The binder covers a surface of a bacterial thioredoxin family protein made mostly of loops, with contributions from a helix and a strand. Nonpolar and charged side chains lie side by side there.

Target sequence: MKVTIQYFEGCPHWRIADARLRSVLRDLSRNDVHVSLELIESPDHAARVGFHGSPTVLVDGRDPFATGAEPGGMTCRVYATEEGRQGAPTEAQLRTLFTDDKVRNPPN

Starting nanobody (VHH): QVQLVESGGGLVRTGGSLRLSCAASGSTDGNYIFKWYRQAPGLQREWIATIFRNGLVIYASSVEGRFTGSRENEETVYLYLNNLEPEDTAVYYCEVFALSPLRFYWGQGTQVTVSS

The predicted pose of the binder on its target:
Amino acid sequence: MKVTIQYFEGCPHWRIADARLRSVLRDLSRNDVHVSLELIESPDHAARVGFHGSPTVLVDGRDPFATGAEPGGMTCRVYATEEGRQGAPTEAQLRTLFTDDKVRNPPN
Amino acid sequence: QVQLVESGGGLVRTGGSLRLSCAASGSTDGNYIFKWYRQAPGLQREWIATIFRNGLVIYASSVEGRFTGSRENEETVYLYLNNLEPEDTAVYYCEVFALSPLRFYWGQGTQVTVSS
């Protein structure tokens, strides 16, 4: 499983998404998940990859938080969350993307 | 693999209510995120709600307060449509985001028609 955080440097909320994601994966003991960062460098780059705005979290190349209403391009993305609108998904939202390692590998 | 069945659509008068359901079957993973969308004739598909595995529900602002999503179990979700208006007329679709393997599945949709 591969997770990519797409971002552009004008929106600092990707740092929050990265920190939350790594905390969630650590809590779930998901060492098998590879996290990478992808810098979106220009509007043309954003268009080529269909960038939904910064930050975007892709799980194996797909955006689980997509709604179809994203403005796209070199913009700061807004997430609807249980705590109101934020610049990144919450830890609770991110946890829903993964199975706890203890559940995947139950004790005998 | 995964099959989706939406149901509960129909004809209702303005101010009425409906309950839509979406049932997923065929997967052994149980890793489903359910999304509700709607599409009116000649318009782009509109996201309505996302129902996460833990029962958390997030809504589009256009329907917040009127529509309620809930999760019955790992394979079945509901969307309660309240205080319906003619502009809510659309085909309502369920989408499932399965995580293992990573795939999207769509249902065939259920028609909701709201008369004046």
């Amino acid at each position: 499983m591969k997770v990519t955080i797409q971002y552009f440097e004008g929106c600092p909320h990707w740092r929050i998404a990265d920190a939350r994601l790594r905390s969630v994966l650590r809590d779930l003991s998901r060492n098998d998940v590879h996290v990478s960062l992808e810098l979106i460098e220009s509007p043309d780059h954003a268009a080529r990859v269909g960038f939904h705005g910064s930050p975007t979290v892709l799980v194996d190349g797909r955006d689980p938080f997509a709604t179809g209403a994203e403005p796209g391009g070199m913009t700061c993305r807004v997430y609807a969350t249980e705590e109101g609108r934020q610049g990144a998904p919450t830890e609770a939202q991110l946890r829903t993307l993964f199975t706890d390692d203890k559940v995947r590998n139950p004790p005998n | 693999q995964v099959q989706l069945v939406e149901s509960g659509g129909g004809l209702v008068r303005t101010g009425g209510s409906l309950r839509l359901s979406c049932a997923a079957s065929g997967s052994t993973d149980g890793n489903y995120i359910f999304k509700w969308y709607r599409q009116a004739p000649g318009l782009q598909r509109e996201w309505i709600a996302t129902i996460f595995r833990n029962g958390l529900v997030i809504y589009a602002s256009s329907v917040e307060g009127r529509f309620t999503g809930s999760r019955e179990n790992e394979e079945t979700v509901y969307l309660y449509l309240n205080n319906l208006e003619p502009e809510d007329t659309a085909v309502y679709y369920c989408e499932v985001f399965a995580l293992s393997p990573l795939r999207f599945y769509w249902g065939q949709g259920t028609q909701v028609t709201v008369s004046s």

Every structure and binding effect described here comes from calculation, not experiment. Numbering is sequential along each chain rather than by an antibody scheme. Each trial mutates the parent sequence, the best design so far, which changes only where stated.

## Trial 1: Position 52

Binder F52, in CDR2, rests against target F65, Q93 and T96. What does F to Q at position 52 do?

Prediction: The mutation is disfavored by the calculation, and no reliable complex emerges. A flexible amide probably cannot replace the ring's broad nonpolar face.

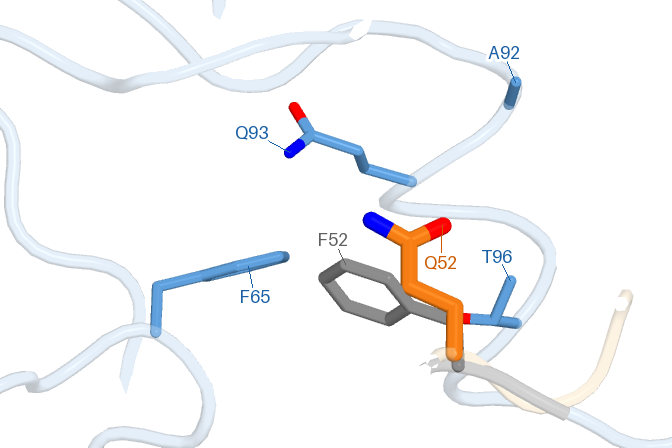
F to Q at position 52 on the parent pose, with the old side chain gray, the new one orange and target F65, Q93 and T96 blue. Dashes in these pictures mark polar contacts in a single prediction; some don't hold up in repeat predictions, and the text doesn't count them.

## Trial 2: Position 52

Does F to I at position 52 suit the same target patch of F65, Q93 and T96?

Prediction: It comes out behind, with the binder's placement uncertain. Hydrophobicity alone seems insufficient, so the ring's size or flatness may matter.

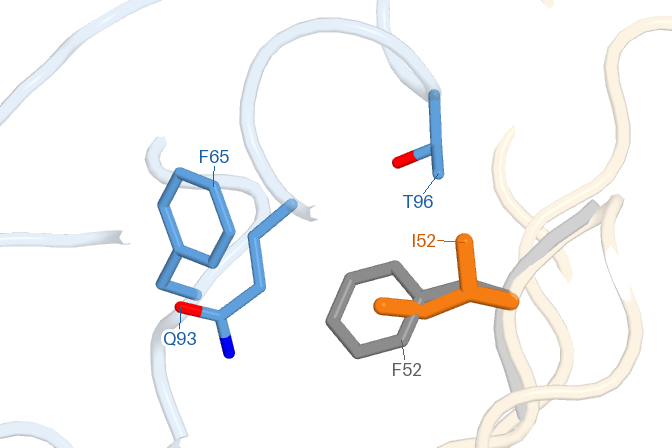
F to I at position 52 on the parent pose, beside target F65, Q93 and T96.

## Trial 3: Position 99

Binder L99, in CDR3, touches target L97. How does L to I at position 99 fare?

Prediction: The result is level, and the parent sequence stays. I99 still meets target L97, and binder Y37 picks up target T67. Either branching pattern apparently fits.

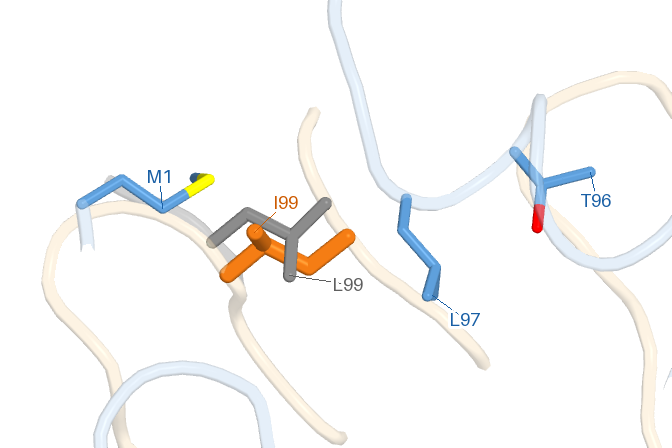
L to I at position 99, with target M1, T96 and L97.

## Trial 4: Positions 58, 97 and 102

Binder I58 contacts target A80 and T81, binder F97 meets target R62 and P64, and binder L102 meets target V59, D60 and R62. What follows from I to K at position 58, F to M at position 97 and L to I at position 102?

Prediction: This is a predicted loss, without a dependable pose. Added charge or reshaped packing could be responsible, but the effects cannot be separated.

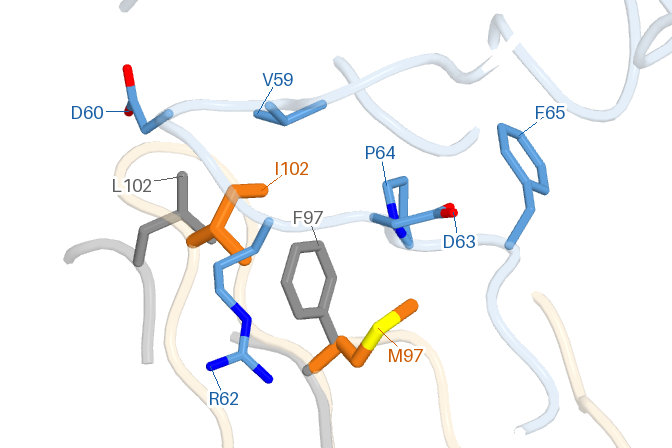
L to I at position 102 and F to M at position 97 on the parent pose, with target V59, R62 and P64.

## Trial 5: Position 56

Binder L56, in CDR2, lies against target E82. What about L to R at position 56?

Prediction: Arginine comes out behind, and the binding geometry is unresolved. A salt bridge with target E82 is chemically plausible, but leucine's compact nonpolar packing may be worth more.

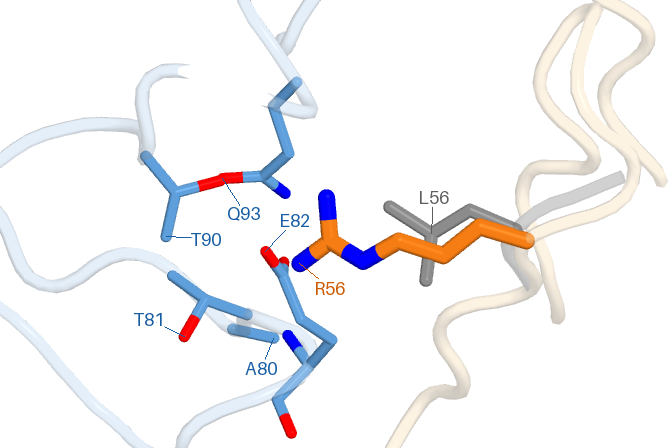
L to R at position 56 on the parent pose, near target T81, E82 and Q93.

## Trial 6: Position 52

How does F to N at position 52 affect the design, given the ring's contacts with target F65, Q93 and T96?

Prediction: The calculation disfavors it and cannot place the binder reliably. Short, polar asparagine probably leaves this patch poorly covered.

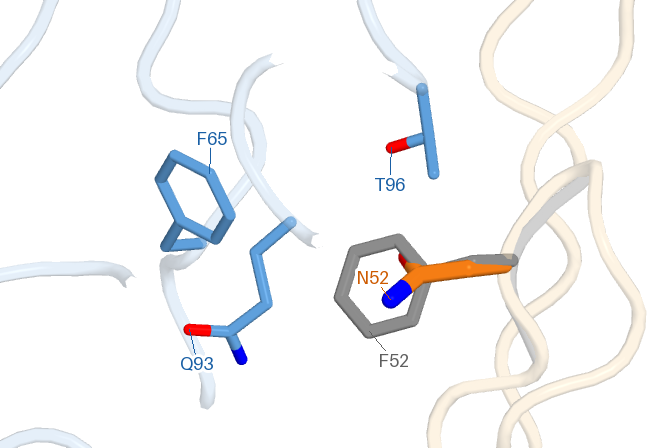
F to N at position 52 on the parent pose, facing target F65, Q93 and T96.

## Trial 7: Position 52

What happens with F to P at position 52, where the ring meets target F65, Q93 and T96?

Prediction: Proline brings a predicted loss and no trustworthy complex. It may strain the backbone, though the missing aromatic ring is the simplest explanation for every replacement tried here.

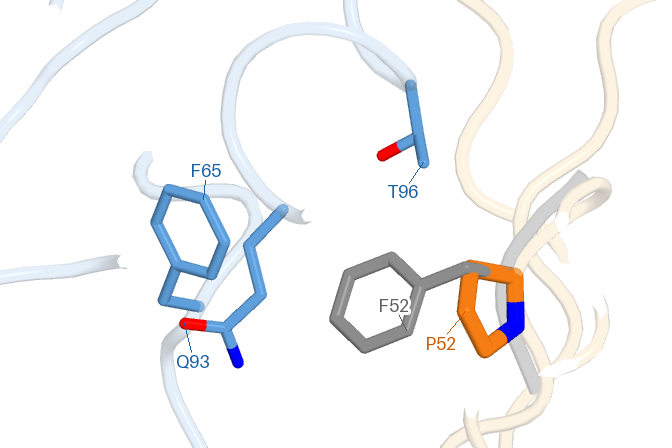
F to P at position 52 on the parent pose, with target F65, Q93 and T96.

## Trial 8: Position 31

Binder N31, in CDR1, only grazes target T99. What does N to R at position 31 do?

Prediction: A large predicted gain makes this the parent sequence. R31 forms a salt bridge with target D101, and lies against target D100 while hydrogen bonding to its backbone. Binder R53 gains hydrogen bonds to target T99, and the binder's L102 backbone bonds to target R62. Arginine's reach and positive charge likely suit the acidic loop.

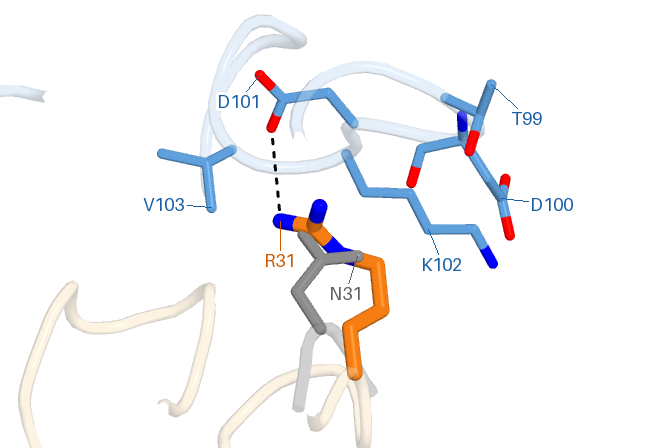
N to R at position 31, with target T99, D100 and D101.

## Trial 9: Positions 53, 97 and 102

Binder R53 hydrogen bonds to target T96 and T99 and forms a salt bridge with target D100. Binder F97 meets target R62 and P64, and binder L102 meets target V59, D60 and R62. How do R to T at position 53, F to L at position 97 and L to M at position 102 fare?

Prediction: Together they come out behind. T53 retains only the bond to target T96, L97 of the binder touches only target P64, and M102 contacts target V59 and R62. Losing arginine's polar network or the ring's coverage may explain it.

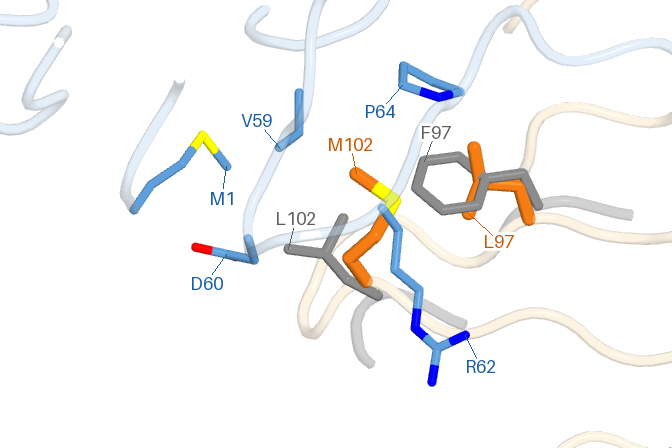
L to M at position 102 and F to L at position 97, with target V59, R62 and P64.

## Trial 10: Positions 58, 98 and 102

Binder I58 touches target A80, T81 and E82, binder A98 has no stable partner, and binder L102 meets target V59, D60 and R62. What about I to V at position 58, A to Q at position 98 and L to M at position 102?

Prediction: The set is favored by the calculation and becomes the parent sequence. V58 keeps target A80 and T81, Q98 makes no lasting contact, and M102 meets target V59 and R62. Like charges also approach: binder R31 nears target R30, and binder E74 nears target D101. These contacts do not explain the gain, and no single mutation can be credited.

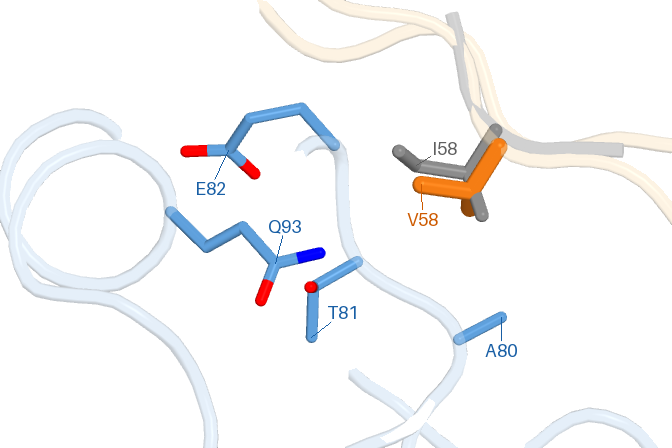
I to V at position 58, with target A80, T81 and E82.

## Trial 11: Positions 29, 30 and 97

Binder D29 brushes target V103, binder G30 brushes target D101 and K102, and binder F97 covers target R62 and P64. What follows from D to Y at position 29, G to D at position 30 and F to H at position 97?

Prediction: The predicted loss is large. Y29 reaches target P106 and P107, but neither D30 nor H97 holds a contact. Lost phenylalanine packing or an aspartate near the acidic loop may contribute, though neither is isolated.

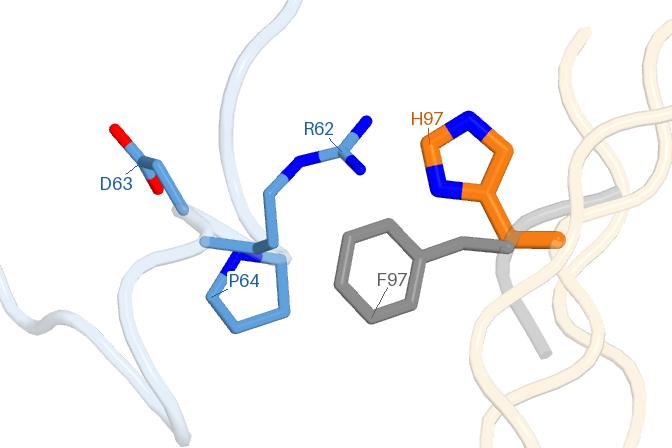
F to H at position 97, with target R62, D63 and P64.

## Trial 12: Position 58

Binder V58 sits against target A80 and T81. What does V to A at position 58 do?

Prediction: Alanine comes out behind. It keeps target A80, which binder W47 now also touches, but loses target T81. A methyl group is probably too small here.

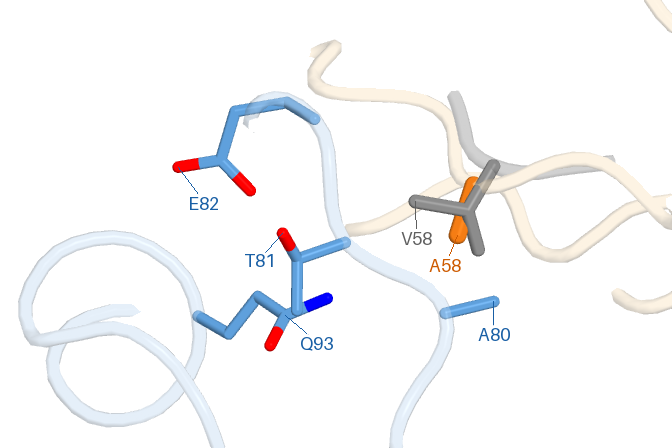
V to A at position 58, with target A80 and T81.

## Trial 13: Position 56

Binder L56 now contacts target E82 and A92. How does L to F at position 56 fare?

Prediction: It is strongly disfavored by the calculation, leaving no credible pose. The ring may be too bulky, and crowding could also explain the arginine result.

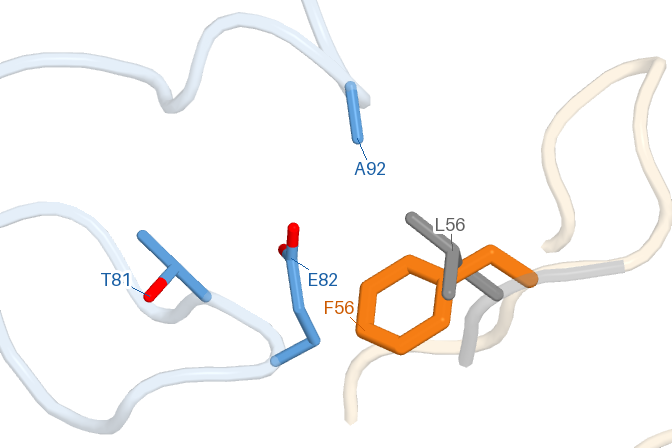
L to F at position 56 on the parent pose, with target T81, E82 and A92.

## Trial 14: Position 57

Binder V57 has no persistent contact with the target. What about V to T at position 57?

Prediction: The outcome is essentially unchanged, and the mutation is not kept. T57 likewise has no partner, which probably explains the tolerance. The like-charge approaches from trial 10 disappear without evident benefit.

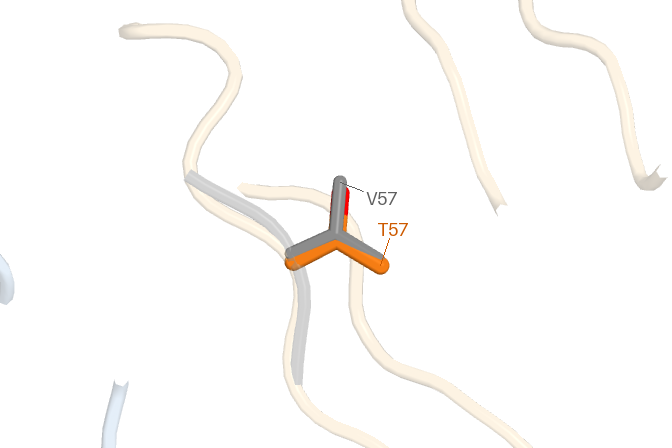
V to T at position 57, with no target residue close enough to draw.

## Trial 15: Positions 31, 54 and 102

Binder R31 now bonds to the backbone of target L97 and T99, near target R30. Binder N54 touches target T96, and binder M102 touches target V59 and R62. What follows from R to Y at position 31, N to L at position 54 and M to E at position 102?

Prediction: The variant falls far behind, with no reliable docking arrangement. Removing arginine's hydrogen bonds and placing a charge beside target V59 are plausible causes, but their shares are unknown.

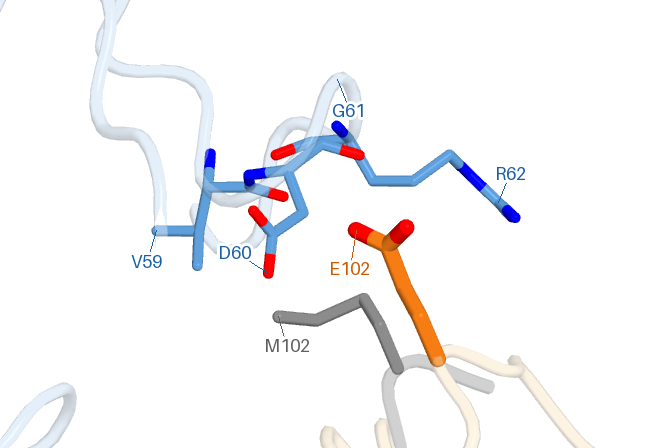
M to E at position 102 on the parent pose, with target V59, D60 and R62.

## Trial 16: Position 33

Binder I33, in CDR1, lightly skims target P64 and L97. What does I to L at position 33 do?

Prediction: It comes out about even, so the parent sequence stands. L33 settles against target P64, apparently too modest a change to matter.

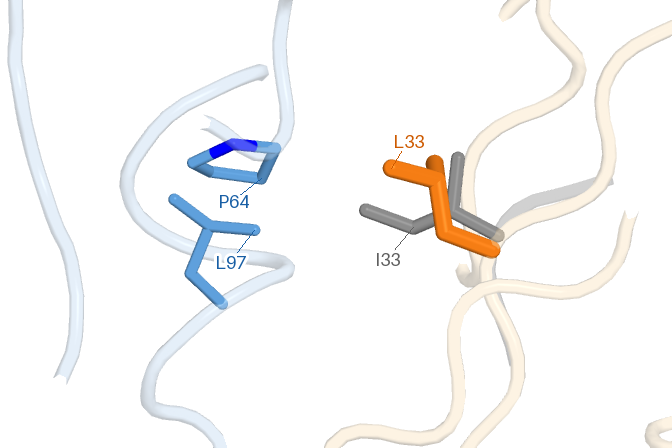
I to L at position 33, with target P64 and L97.

## Trial 17: Position 101

Binder P101, in CDR3, makes no lasting target contact. How does P to S at position 101 fare?

Prediction: Serine comes out ahead and is kept. S101 also lacks a target partner, but binder Y37 gains a hydrogen bond to the backbone of target T67. Releasing proline's constraint may let the interface settle, although the local contacts offer no explanation.

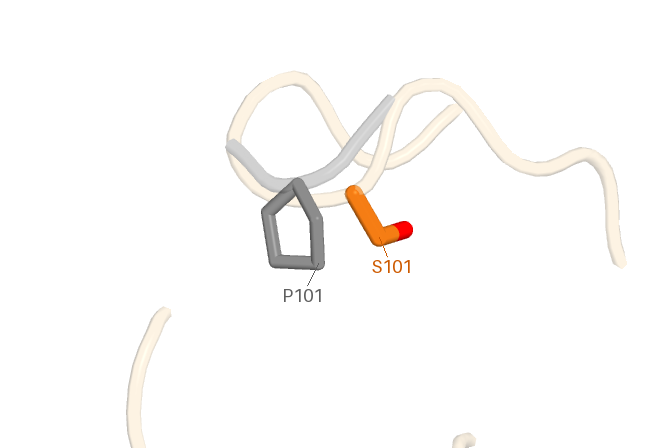
P to S at position 101, with no target residue close enough to draw.

## What the predictions favor

The best design carries N to R at position 31, I to V at position 58, A to Q at position 98, P to S at position 101 and L to M at position 102. It comes out far ahead of the start in the prediction, with a confidently modelled interface.

Final sequence: QVQLVESGGGLVRTGGSLRLSCAASGSTDGRYIFKWYRQAPGLQREWIATIFRNGLVVYASSVEGRFTGSRENEETVYLYLNNLEPEDTAVYYCEVFQLSSMRFYWGQGTQVTVSS

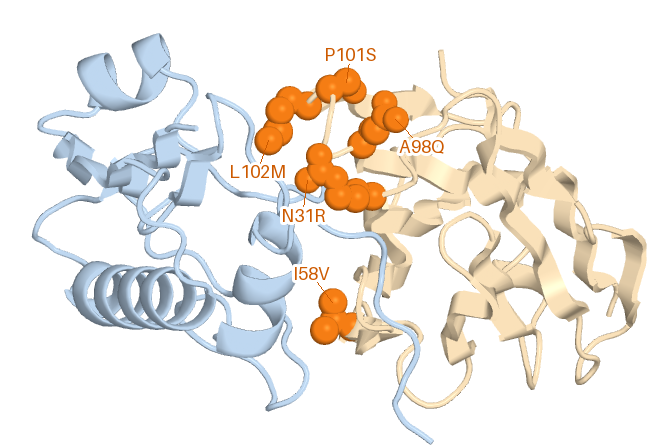
The final complex, with the target pale blue, the binder pale orange and mutated side chains as orange spheres.

The predictions favor well-fitted nonpolar side chains on the binder: aromatic F52 against target F65 and Q93, leucine at 56 against target E82 and A92, valine or isoleucine at 58 against target A80 and T81, and leucine or isoleucine at 99 against target L97. Binder F97 and M102 cover the target's V59, R62 and P64 region, though both positions are tested only in combinations.

At the target's acidic loop, they favor long, positive R31, alongside binder R53, which bonds to target T96 and T99. Binder K35, Y37 and W47, never mutated, hold the target's P64 to T67 loop. Serine is preferred to proline at binder position 101.

The calculations argue against removing the ring at binder position 52, enlarging 56 to arginine or phenylalanine, or shrinking 58 to alanine. Less certainly, they also argue against replacing F97 or R53, or placing an acid at 102.